The binder covered a compact patch of a DUF721 domain-containing protein from the Patescibacteria group, where a helix ran into a loop. The helix presented a phenylalanine beside two glutamates, and the loop added a mixture of polar, charged and nonpolar side chains. The binder was a nanobody of 125 residues. All structures and binding outcomes described here were computed, and none was measured.

Target sequence: MRNLSSLLERFAKILNKGSAVKENIAETVFNLAKVNLDPENIYLKNGVLEISASAPAKNEIRLKEEIIKTKLREVYKINISRVLYK

Starting nanobody: QVQLVESGGGLVQAGGSLRLSCAASGSISRFPTMGWYRQAPGKQRELVAAINVFDKIAYADSVKGRFTISRGNAKNTVYLQMNSLSVEDTAVYYCAAGRSTNPDLFRDESRVDYWGQGTQVTVSS

Backbone model:
């Protein structure tokens, strides 16, 4: 049976992984679309990825959307069902 | 082909200043993070400073307040202004570039994708 301290440590790791998730998304977008996204302008909730960026940047990302989603799933186990461009 | 080219190293008296420059060129030049490592004789290479393309910065504790990292407007150049130099700052300084946007993670050498050749900084007493 897991003790309370161990459970609290695992919850803290999950919360910290949220920050790492945005960084991994930004890195993947840079590798595939050569666009620098600020992690602070990336939001992911319930599989919906919301990206705020300049119009040219959004266009470059949109062109690579499917391979970006595939790479995020394959490498980081990040599942994106829908991308919203703001 | 990516190249990182350092300049600005040399010999300086303790208490003096130097400014290092690094220019990235090639197929990728606007890296998410660029920075400086150093290696003193007989020691492991360590991060000195890193800056990302959004101006987030990380410094080694030993250089805070004395060193300032900055990026050029085109973001393919990084500078290190080194003030109040001491003999402990004597090292080979390496420009470094990587794909993470988190400069604190740049302390892990596995996050560095490209290295410069290094430039010697020697601080005499």
């Amino acid at each position: 049976m897991r003790n309370l301290s161990s459970l609290l440590e695992r919850f803290a790791k999950i919360l910290n992984k949220g920050s790492a998730v945005k960084e991994n998304i930004a890195e993947t977008v840079f590798n595939l679309a050569k666009v620098n996204l600020d992690p602070e302008n990336i939001y992911l909730k319930n599989g919906v990825l919301e990206i705020s960026a300049s119009a040219p940047a959004k266009n470059e990302i949109r062109l690579k959307e499917e391979i970006i989603k595939t790479k995020l799933r394959e490498v980081y186990k990040i599942n994106i069902s829908r991308v919203l461009y703001k | 082909q990516v190249q990182l080219v350092e300049s600005g190293g040399g010999l300086v008296q303790a208490g003096g200043s130097l400014r290092l420059s690094c220019a990235a060129s090639g197929s990728i030049s606007r890296f998410p993070t660029m920075g400086w490592y150093r290696q003193a004789p007989g020691k492991q290479r360590e991060l000195v400073a890193a800056i990302n393309v959004f101006d987030k910065i990380a410094y080694a504790d030993s250089v805070k307040g004395r060193f300032t990292i900055s990026r050029g407007n085109a973001k393919n150049t990084v500078y290190l202004q080194m003030n109040s130099l001491s003999v402990e700052d004597t090292a080979v300084y390496y420009c470094a570039a990587g794909r993470s946007t988190n400069p604190d993670l740049f302390r892990d050498e596995s996050r560095v994708d490209y290295w410069g050749q290094g430039t010697q900084v020697t601080v005499s007493s």

Residues are numbered sequentially along each chain, without an antibody numbering scheme. At the start, all three complementarity-determining regions (CDRs) of the binder met the target. In CDR1, I28 and P32 lay against target F30, and the backbone of R30 hydrogen-bonded to target N36. In CDR2, V53 touched target N36, F54 covered target N36, L37 and D38, and K56 formed a salt bridge with target E40. In CDR3, R99 lay across target E27 and F30, T101 met target P39, and N102 hydrogen-bonded to target E23.

Each design was built from the best one so far, called the reference, and compared with it. Substitutions always refer to the binder.

## Design 1: R99S

R99S was classified as affinity-enhancing in the prediction. The arginine in CDR3 had rested against target E27 and F30 without forming a salt bridge. Serine kept the F30 contact and hydrogen-bonded to E27, while binder S29 also came against F30. The new contacts may together explain the gain, and R99S was carried forward.

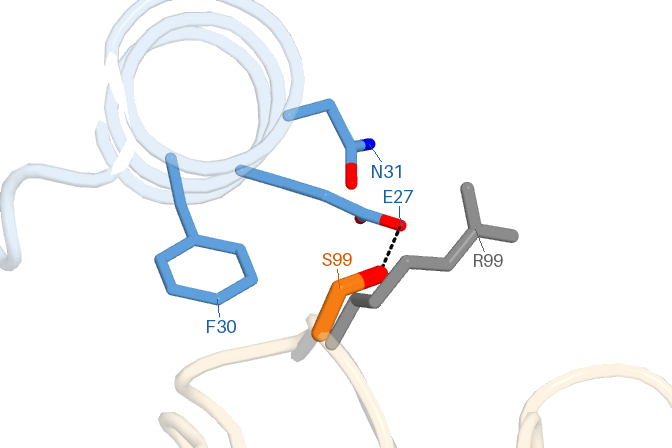
R99S beside target E27, F30 and N31, with the old side chain in gray, the new one in orange and target residues in blue. Only one of the repeated predictions is pictured each time, with dashes for its possible hydrogen bonds; the discussion ignores those that don't recur across predictions.

## Design 2: S29F+T101V

The predicted outcome of S29F+T101V for engagement of the target was a large loss. Binder S29 had touched target F30, and binder T101 had touched target P39. Both substitutions replaced a hydroxyl-bearing side chain with a nonpolar one, but the variant could not be placed reliably, so no new contacts explained the loss.

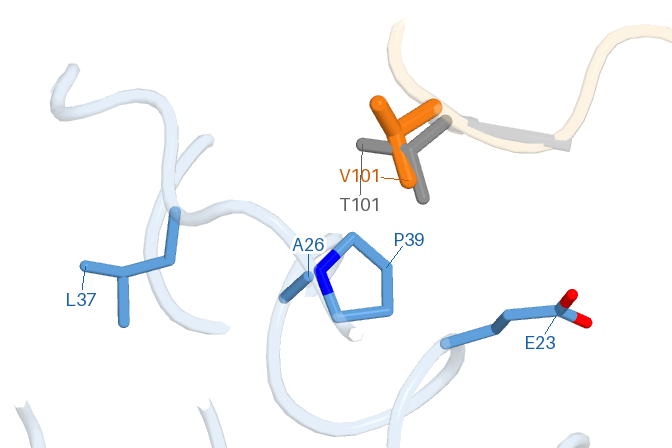
T101V near target E23, A26, L37 and P39, with the variant laid onto the reference pose.

## Design 3: S29F+R30S

Relative to the reference, S29F+R30S greatly weakened the modelled association with the target. These CDR1 neighbours had supplied a contact with target F30 and a backbone hydrogen bond to target N36. No dependable complex emerged. S29F was common to this design and the previous one, but neither tested it alone.

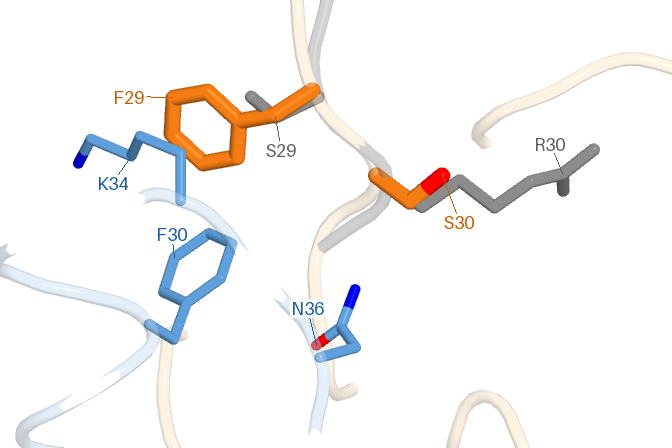
S29F+R30S near target F30, K34 and N36, superposed on the reference pose.

## Design 4: S29R+T101A

S29R+T101A was predicted to render the binder far less potent at binding the target. It put a long cation where serine had met target F30 and shortened the side chain facing target P39 to a methyl group. The binding geometry was uncertain, and the two effects could not be separated.

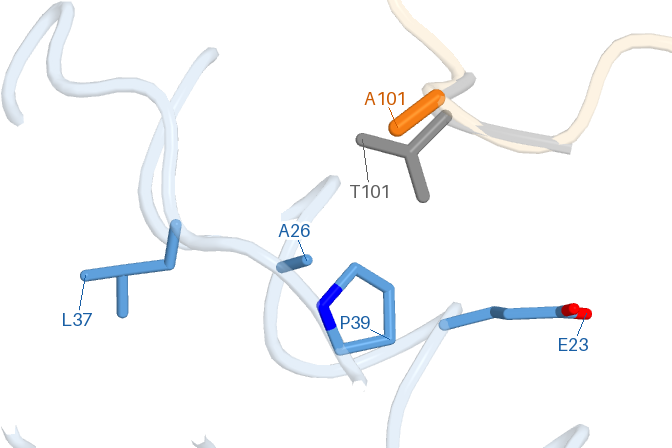
T101A near target E23, A26, L37 and P39, superposed on the reference pose.

## Design 5: V53T

For the V53T variant, predicted binding deteriorated. Threonine has nearly the shape of valine but carries a hydroxyl in place of one methyl group, and it only grazed target N36 where valine had fitted against it. Binder S29 also lost target F30, and binder K56 lost its salt bridge to target E40. A nonpolar surface at this CDR2 position seemed to help seat the binder, even opposite a polar residue.

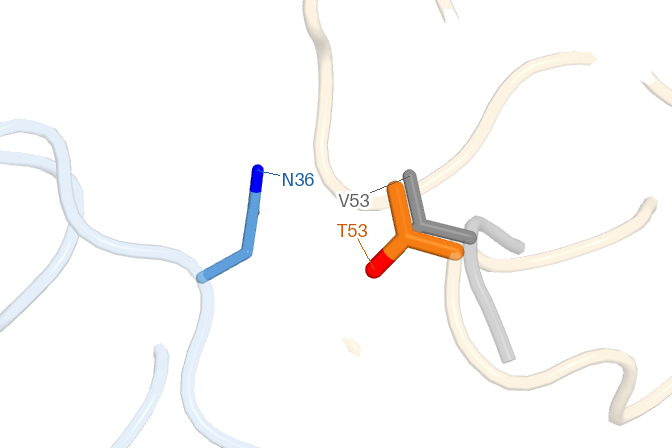
V53T beside target N36.

## Design 6: R30S+D55G

The computed verdict on R30S+D55G was improved binding. The hydrogen bond from binder position 30 to target N36 survived because it used the backbone, and position 55 made no steady contact before or after. Binder I28 settled against target F30 and K34, while the S29 contact and the K56 salt bridge were lost.

Glycine may have eased a turn in CDR2, or the shorter serine may have let CDR1 resettle, but neither substitution was isolated. Both joined R99S in the reference.

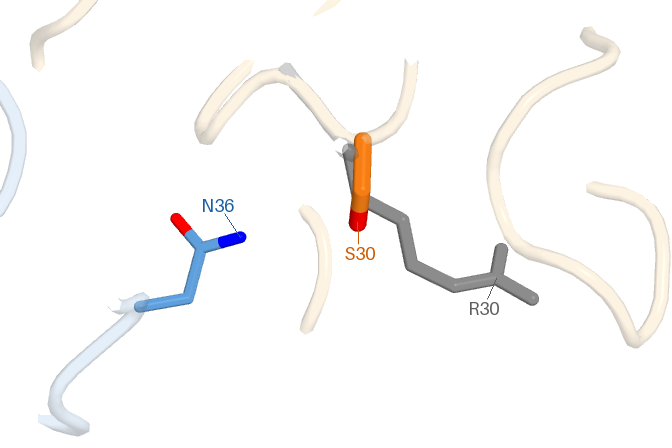
R30S beside target N36.

## Design 7: S99D

S99D was classified as strongly affinity-reducing in the prediction. Aspartate still touched target F30 but lost the hydrogen bond to target E27, and binder I28 left target F30 and K34. A serine hydroxyl can donate a hydrogen bond to glutamate, whereas a second carboxylate repels it. That repulsion was the likely cause of the loss.

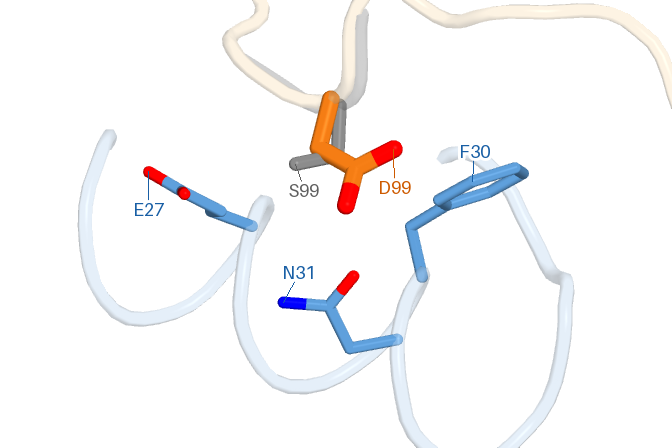
S99D beside target E27, F30 and N31.

## Design 8: S30T+N102T

The modelled outcome of S30T+N102T for engagement of the target was a loss. Binder T30 kept the backbone bond to target N36, and binder T102 kept the hydrogen bond and packing with target E23. Elsewhere, binder S29 regained target F30 and binder S99 hydrogen-bonded to target N31, but binder I28 lost target F30 and K34. The branched threonines may have shifted the loops in a way that the added contacts did not repay.

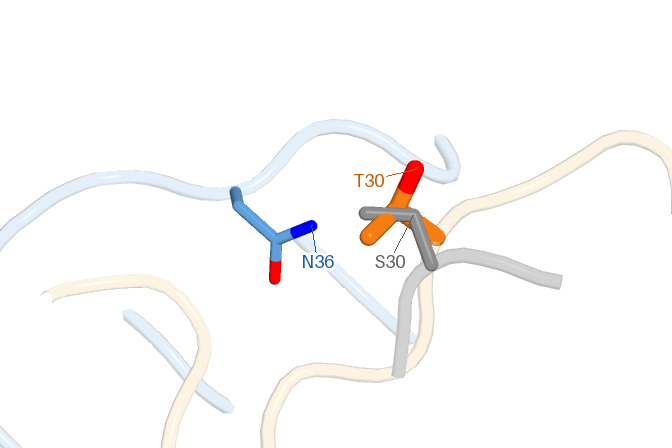
S30T beside target N36.

## Design 9: P32D+T101F

Relative to the reference, P32D+T101F sharply weakened the predicted association. Binder P32 had lain against target F30, and binder T101 against target P39. A charge beside an aromatic face, the loss of proline's rigidity, or a bulky ring at position 101 could each have been costly. Without a reliable model of the complex, these remained conjectures.

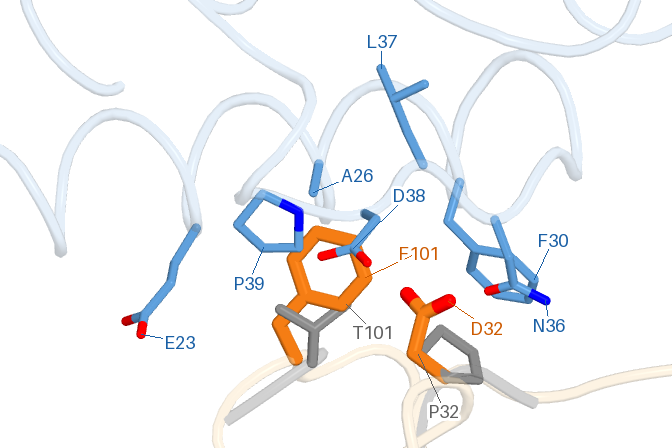
P32D+T101F near target E23, A26, F30, N36, L37, D38 and P39, superposed on the reference pose.

## Design 10: S30N+F54L

S30N+F54L rendered the binder much less potent in the computed binding comparison. Binder S30 had held target N36 through its backbone, and binder F54 had spanned target N36, L37 and D38. Leucine is hydrophobic but lacks the flat face that could cover this stretch of loop. That was a plausible cause, although the variant's placement was uncertain and S30N may have contributed.

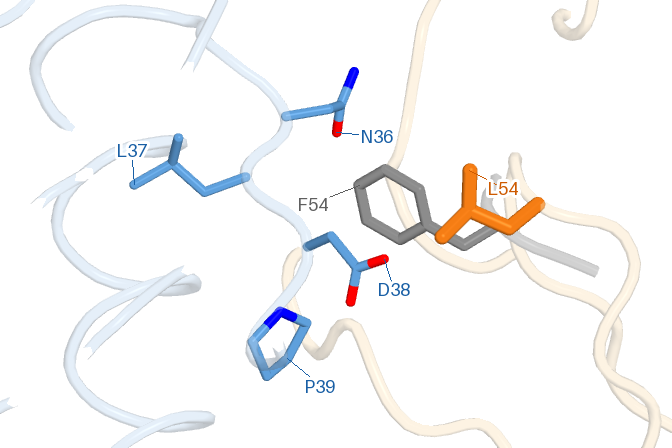
F54L beside target N36, L37, D38 and P39.

## Design 11: V53Q+S99A

For the V53Q+S99A variant, binding was predicted to deteriorate greatly. Glutamine still touched target N36, and alanine touched target E27 and F30 but could not reproduce serine's hydrogen bond to E27. The missing bond, the longer and more polar side chain at position 53, or both may have been responsible.

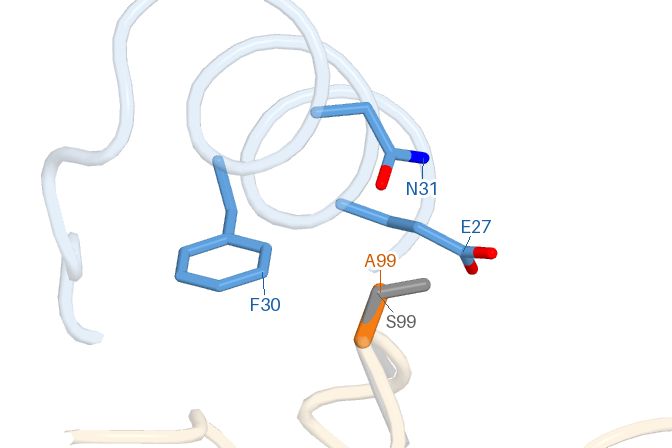
S99A near target E27, F30 and N31, with the old binder laid onto the new pose.

## Design 12: S30P+F31N

The predicted verdict on S30P+F31N was greatly reduced binding. Proline preserved the backbone bond to target N36. Binder F31 had only brushed target F30 and N36, and its replacement made no steady contact. Binder S29 gained a hydrogen bond to the backbone of target K34, while binder I28 lost target F30 and K34. Restricting the backbone and removing an adjacent ring probably reshaped CDR1.

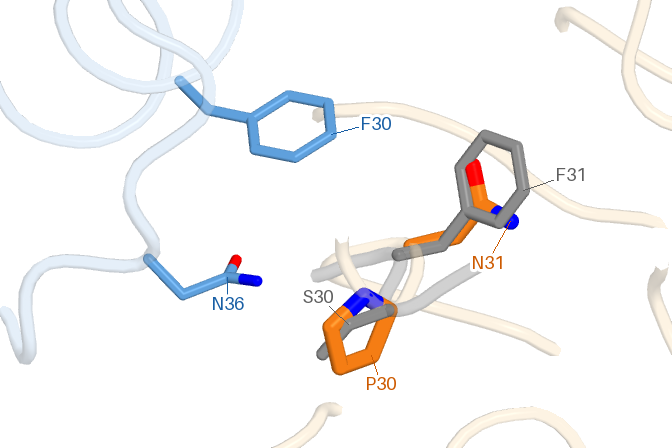
S30P+F31N beside target F30 and N36.

## Design 13: F31Y+F54Y

F31Y+F54Y was computed to be strongly affinity-reducing. Binder Y31 pressed more closely on target F30 than phenylalanine had. Binder Y54 hydrogen-bonded to the backbone of target N36, L37 and D38, but kept close packing only with D38. The contacts did not readily explain so large a loss. Possibly the new bonds failed to offset the lost packing and the cost of stripping water from the hydroxyls.

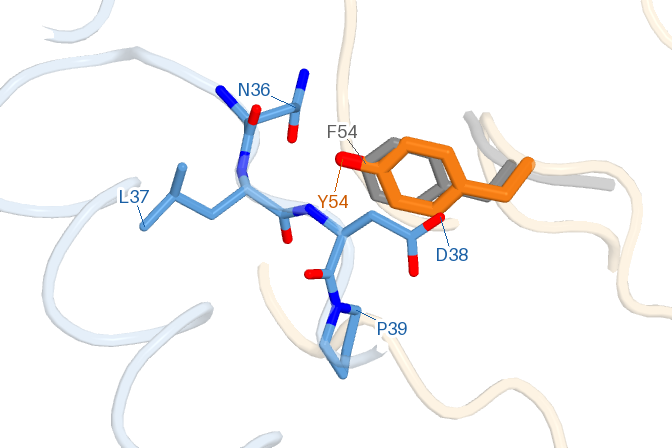
F54Y beside target N36, L37, D38 and P39.

## Design 14: S29F+D108L

The predicted outcome of S29F+D108L for engagement of the target was an improvement. Neither original residue made a steady contact in the reference. Binder F29 now lay against target F30 and K34, taking over from binder I28, while binder L108 in CDR3 lightly touched target L8. A phenyl ring suits both another aromatic ring and the hydrocarbon stem of a lysine.

S29F had appeared in two heavy losses, with other partners and before R30S+D55G entered the reference, so its value probably depended on its surroundings. D108L also removed a negative charge and may have shared in the gain. Both were carried forward.

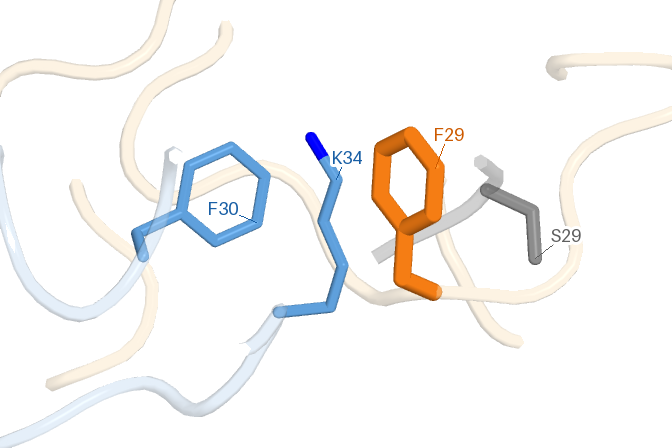
S29F near target F30 and K34, with the old binder laid onto the new pose.

## Design 15: F54N+K56R

Relative to the reference, F54N+K56R severely weakened the modelled association. Binder F54 had covered target N36, L37 and D38, whereas binder K56 no longer had a steady partner. The variant found no well-defined position on the target. Loss of the ring was the likelier cause, since every replacement of F54 had accompanied a large loss, though always alongside another substitution.

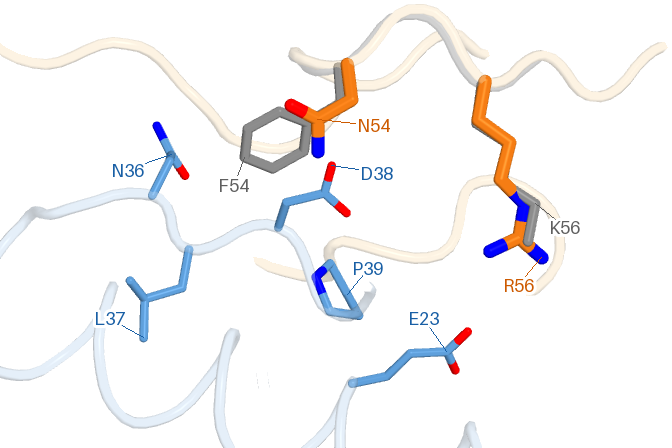
F54N+K56R near target E23, N36, L37, D38 and P39, superposed on the reference pose.

## Design 16: T101V+F106L

T101V+F106L was predicted to make the binder more potent at binding the target. Valine met target P39 as threonine had, and binder position 106 made no steady contact with either side chain. A wholly nonpolar partner may have suited the proline ring better, but the unchanged contacts did not establish this, and T101V had also been part of the loss in design 2. Both substitutions entered the reference.

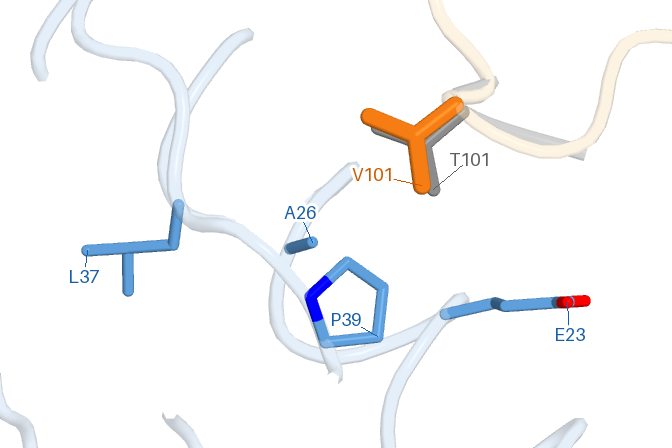
T101V beside target E23, A26, L37 and P39.

## Design 17: F29S+E109D

For the F29S+E109D variant, computed binding deteriorated. Serine only skimmed target F30 and K34, where the ring had fitted against both. Binder position 109 had no steady contact as either acid. The lost packing at position 29 was therefore the simpler explanation, although an indirect effect of E109D was not excluded.

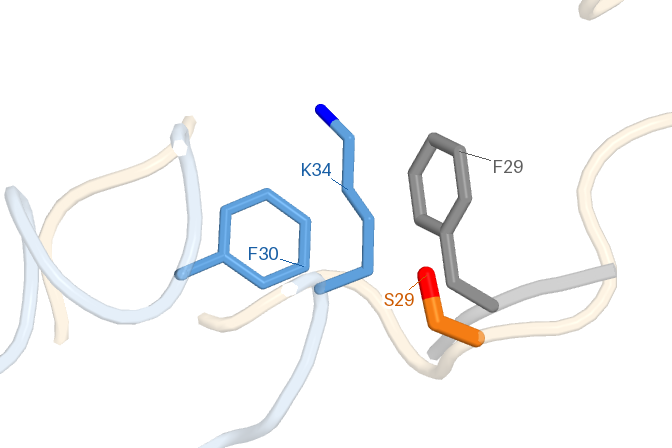
F29S beside target F30 and K34.

## Design 18: S99R

The modelled verdict on S99R was essentially unchanged binding. In this reference, binder S99 touched target F30 but no longer showed its hydrogen bond to target E27. Arginine lay against both residues, as it had at the start. Serine's earlier advantage apparently depended on the surrounding interface, and the reference kept S99.

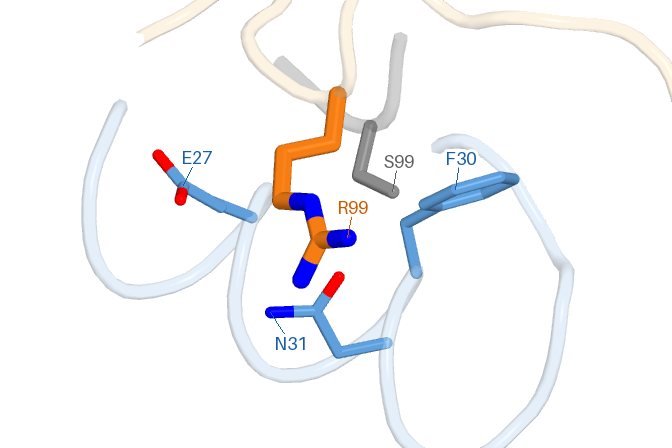
S99R beside target E27, F30 and N31.

## Design 19: F29L+S99G

F29L+S99G was classified as affinity-reducing in the prediction. Leucine kept the contact with target K34 but lost target F30, and glycine made only glancing contact with target E27 and F30. Both substitutions thus withdrew packing from the same target ring, which probably accounted for the loss. The reference was retained.

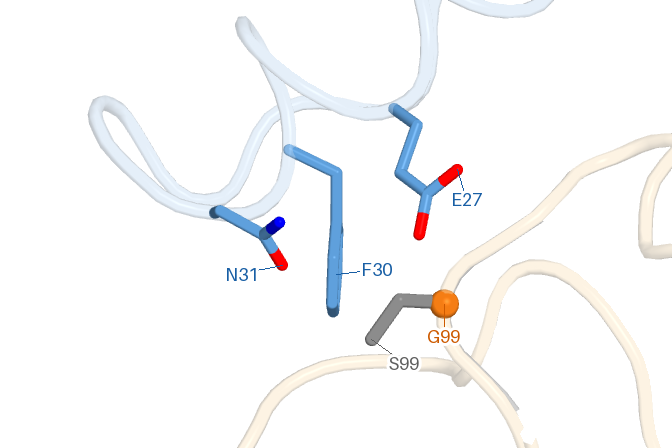
S99G beside target E27, F30 and N31.

## The final design

The best design overall was design 16, which carried S29F+R30S+D55G+S99 from R99S+T101V+F106L+D108L. Its predicted binding was far better than that of the starting nanobody. Its interface was modelled with confidence and also included a salt bridge from binder R111 to target E27.

Final nanobody: QVQLVESGGGLVQAGGSLRLSCAASGSIFSFPTMGWYRQAPGKQRELVAAINVFGKIAYADSVKGRFTISRGNAKNTVYLQMNSLSVEDTAVYYCAAGSSVNPDLLRLESRVDYWGQGTQVTVSS

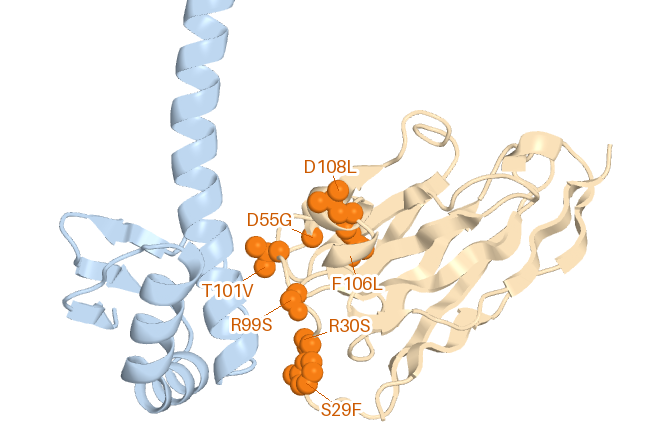
The final complex, with the target in pale blue, the binder in pale orange and side chains that differ from the start as orange spheres.

## What the target asked of a binder

On the helix, the predictions favoured surrounding target F30 with binder F29, P32 and the side chain at position 99. In the later designs, phenylalanine at position 29 spanned target F30 and K34 better than serine or leucine did. Position 99 accepted serine or arginine in the final setting. The target's E23 and E27 were met by a hydrogen-bonding side chain, binder N102, and a cation, binder R111.

Along the target loop, the predictions favoured a backbone hydrogen bond from binder S30 to N36, together with nonpolar cover: valine at binder position 53, phenylalanine at 54 and, in company with F106L, valine at 101 against target P39.

The clearest things to avoid were an acid at position 99 and a polar replacement for V53, each of which lowered predicted binding on its own. Paired substitutions also argued against replacing binder F31, P32 or F54. Extra hydrogen bonds did not rescue designs that gave up packing, and substitutions that fared badly in one combination could still belong to a favoured one.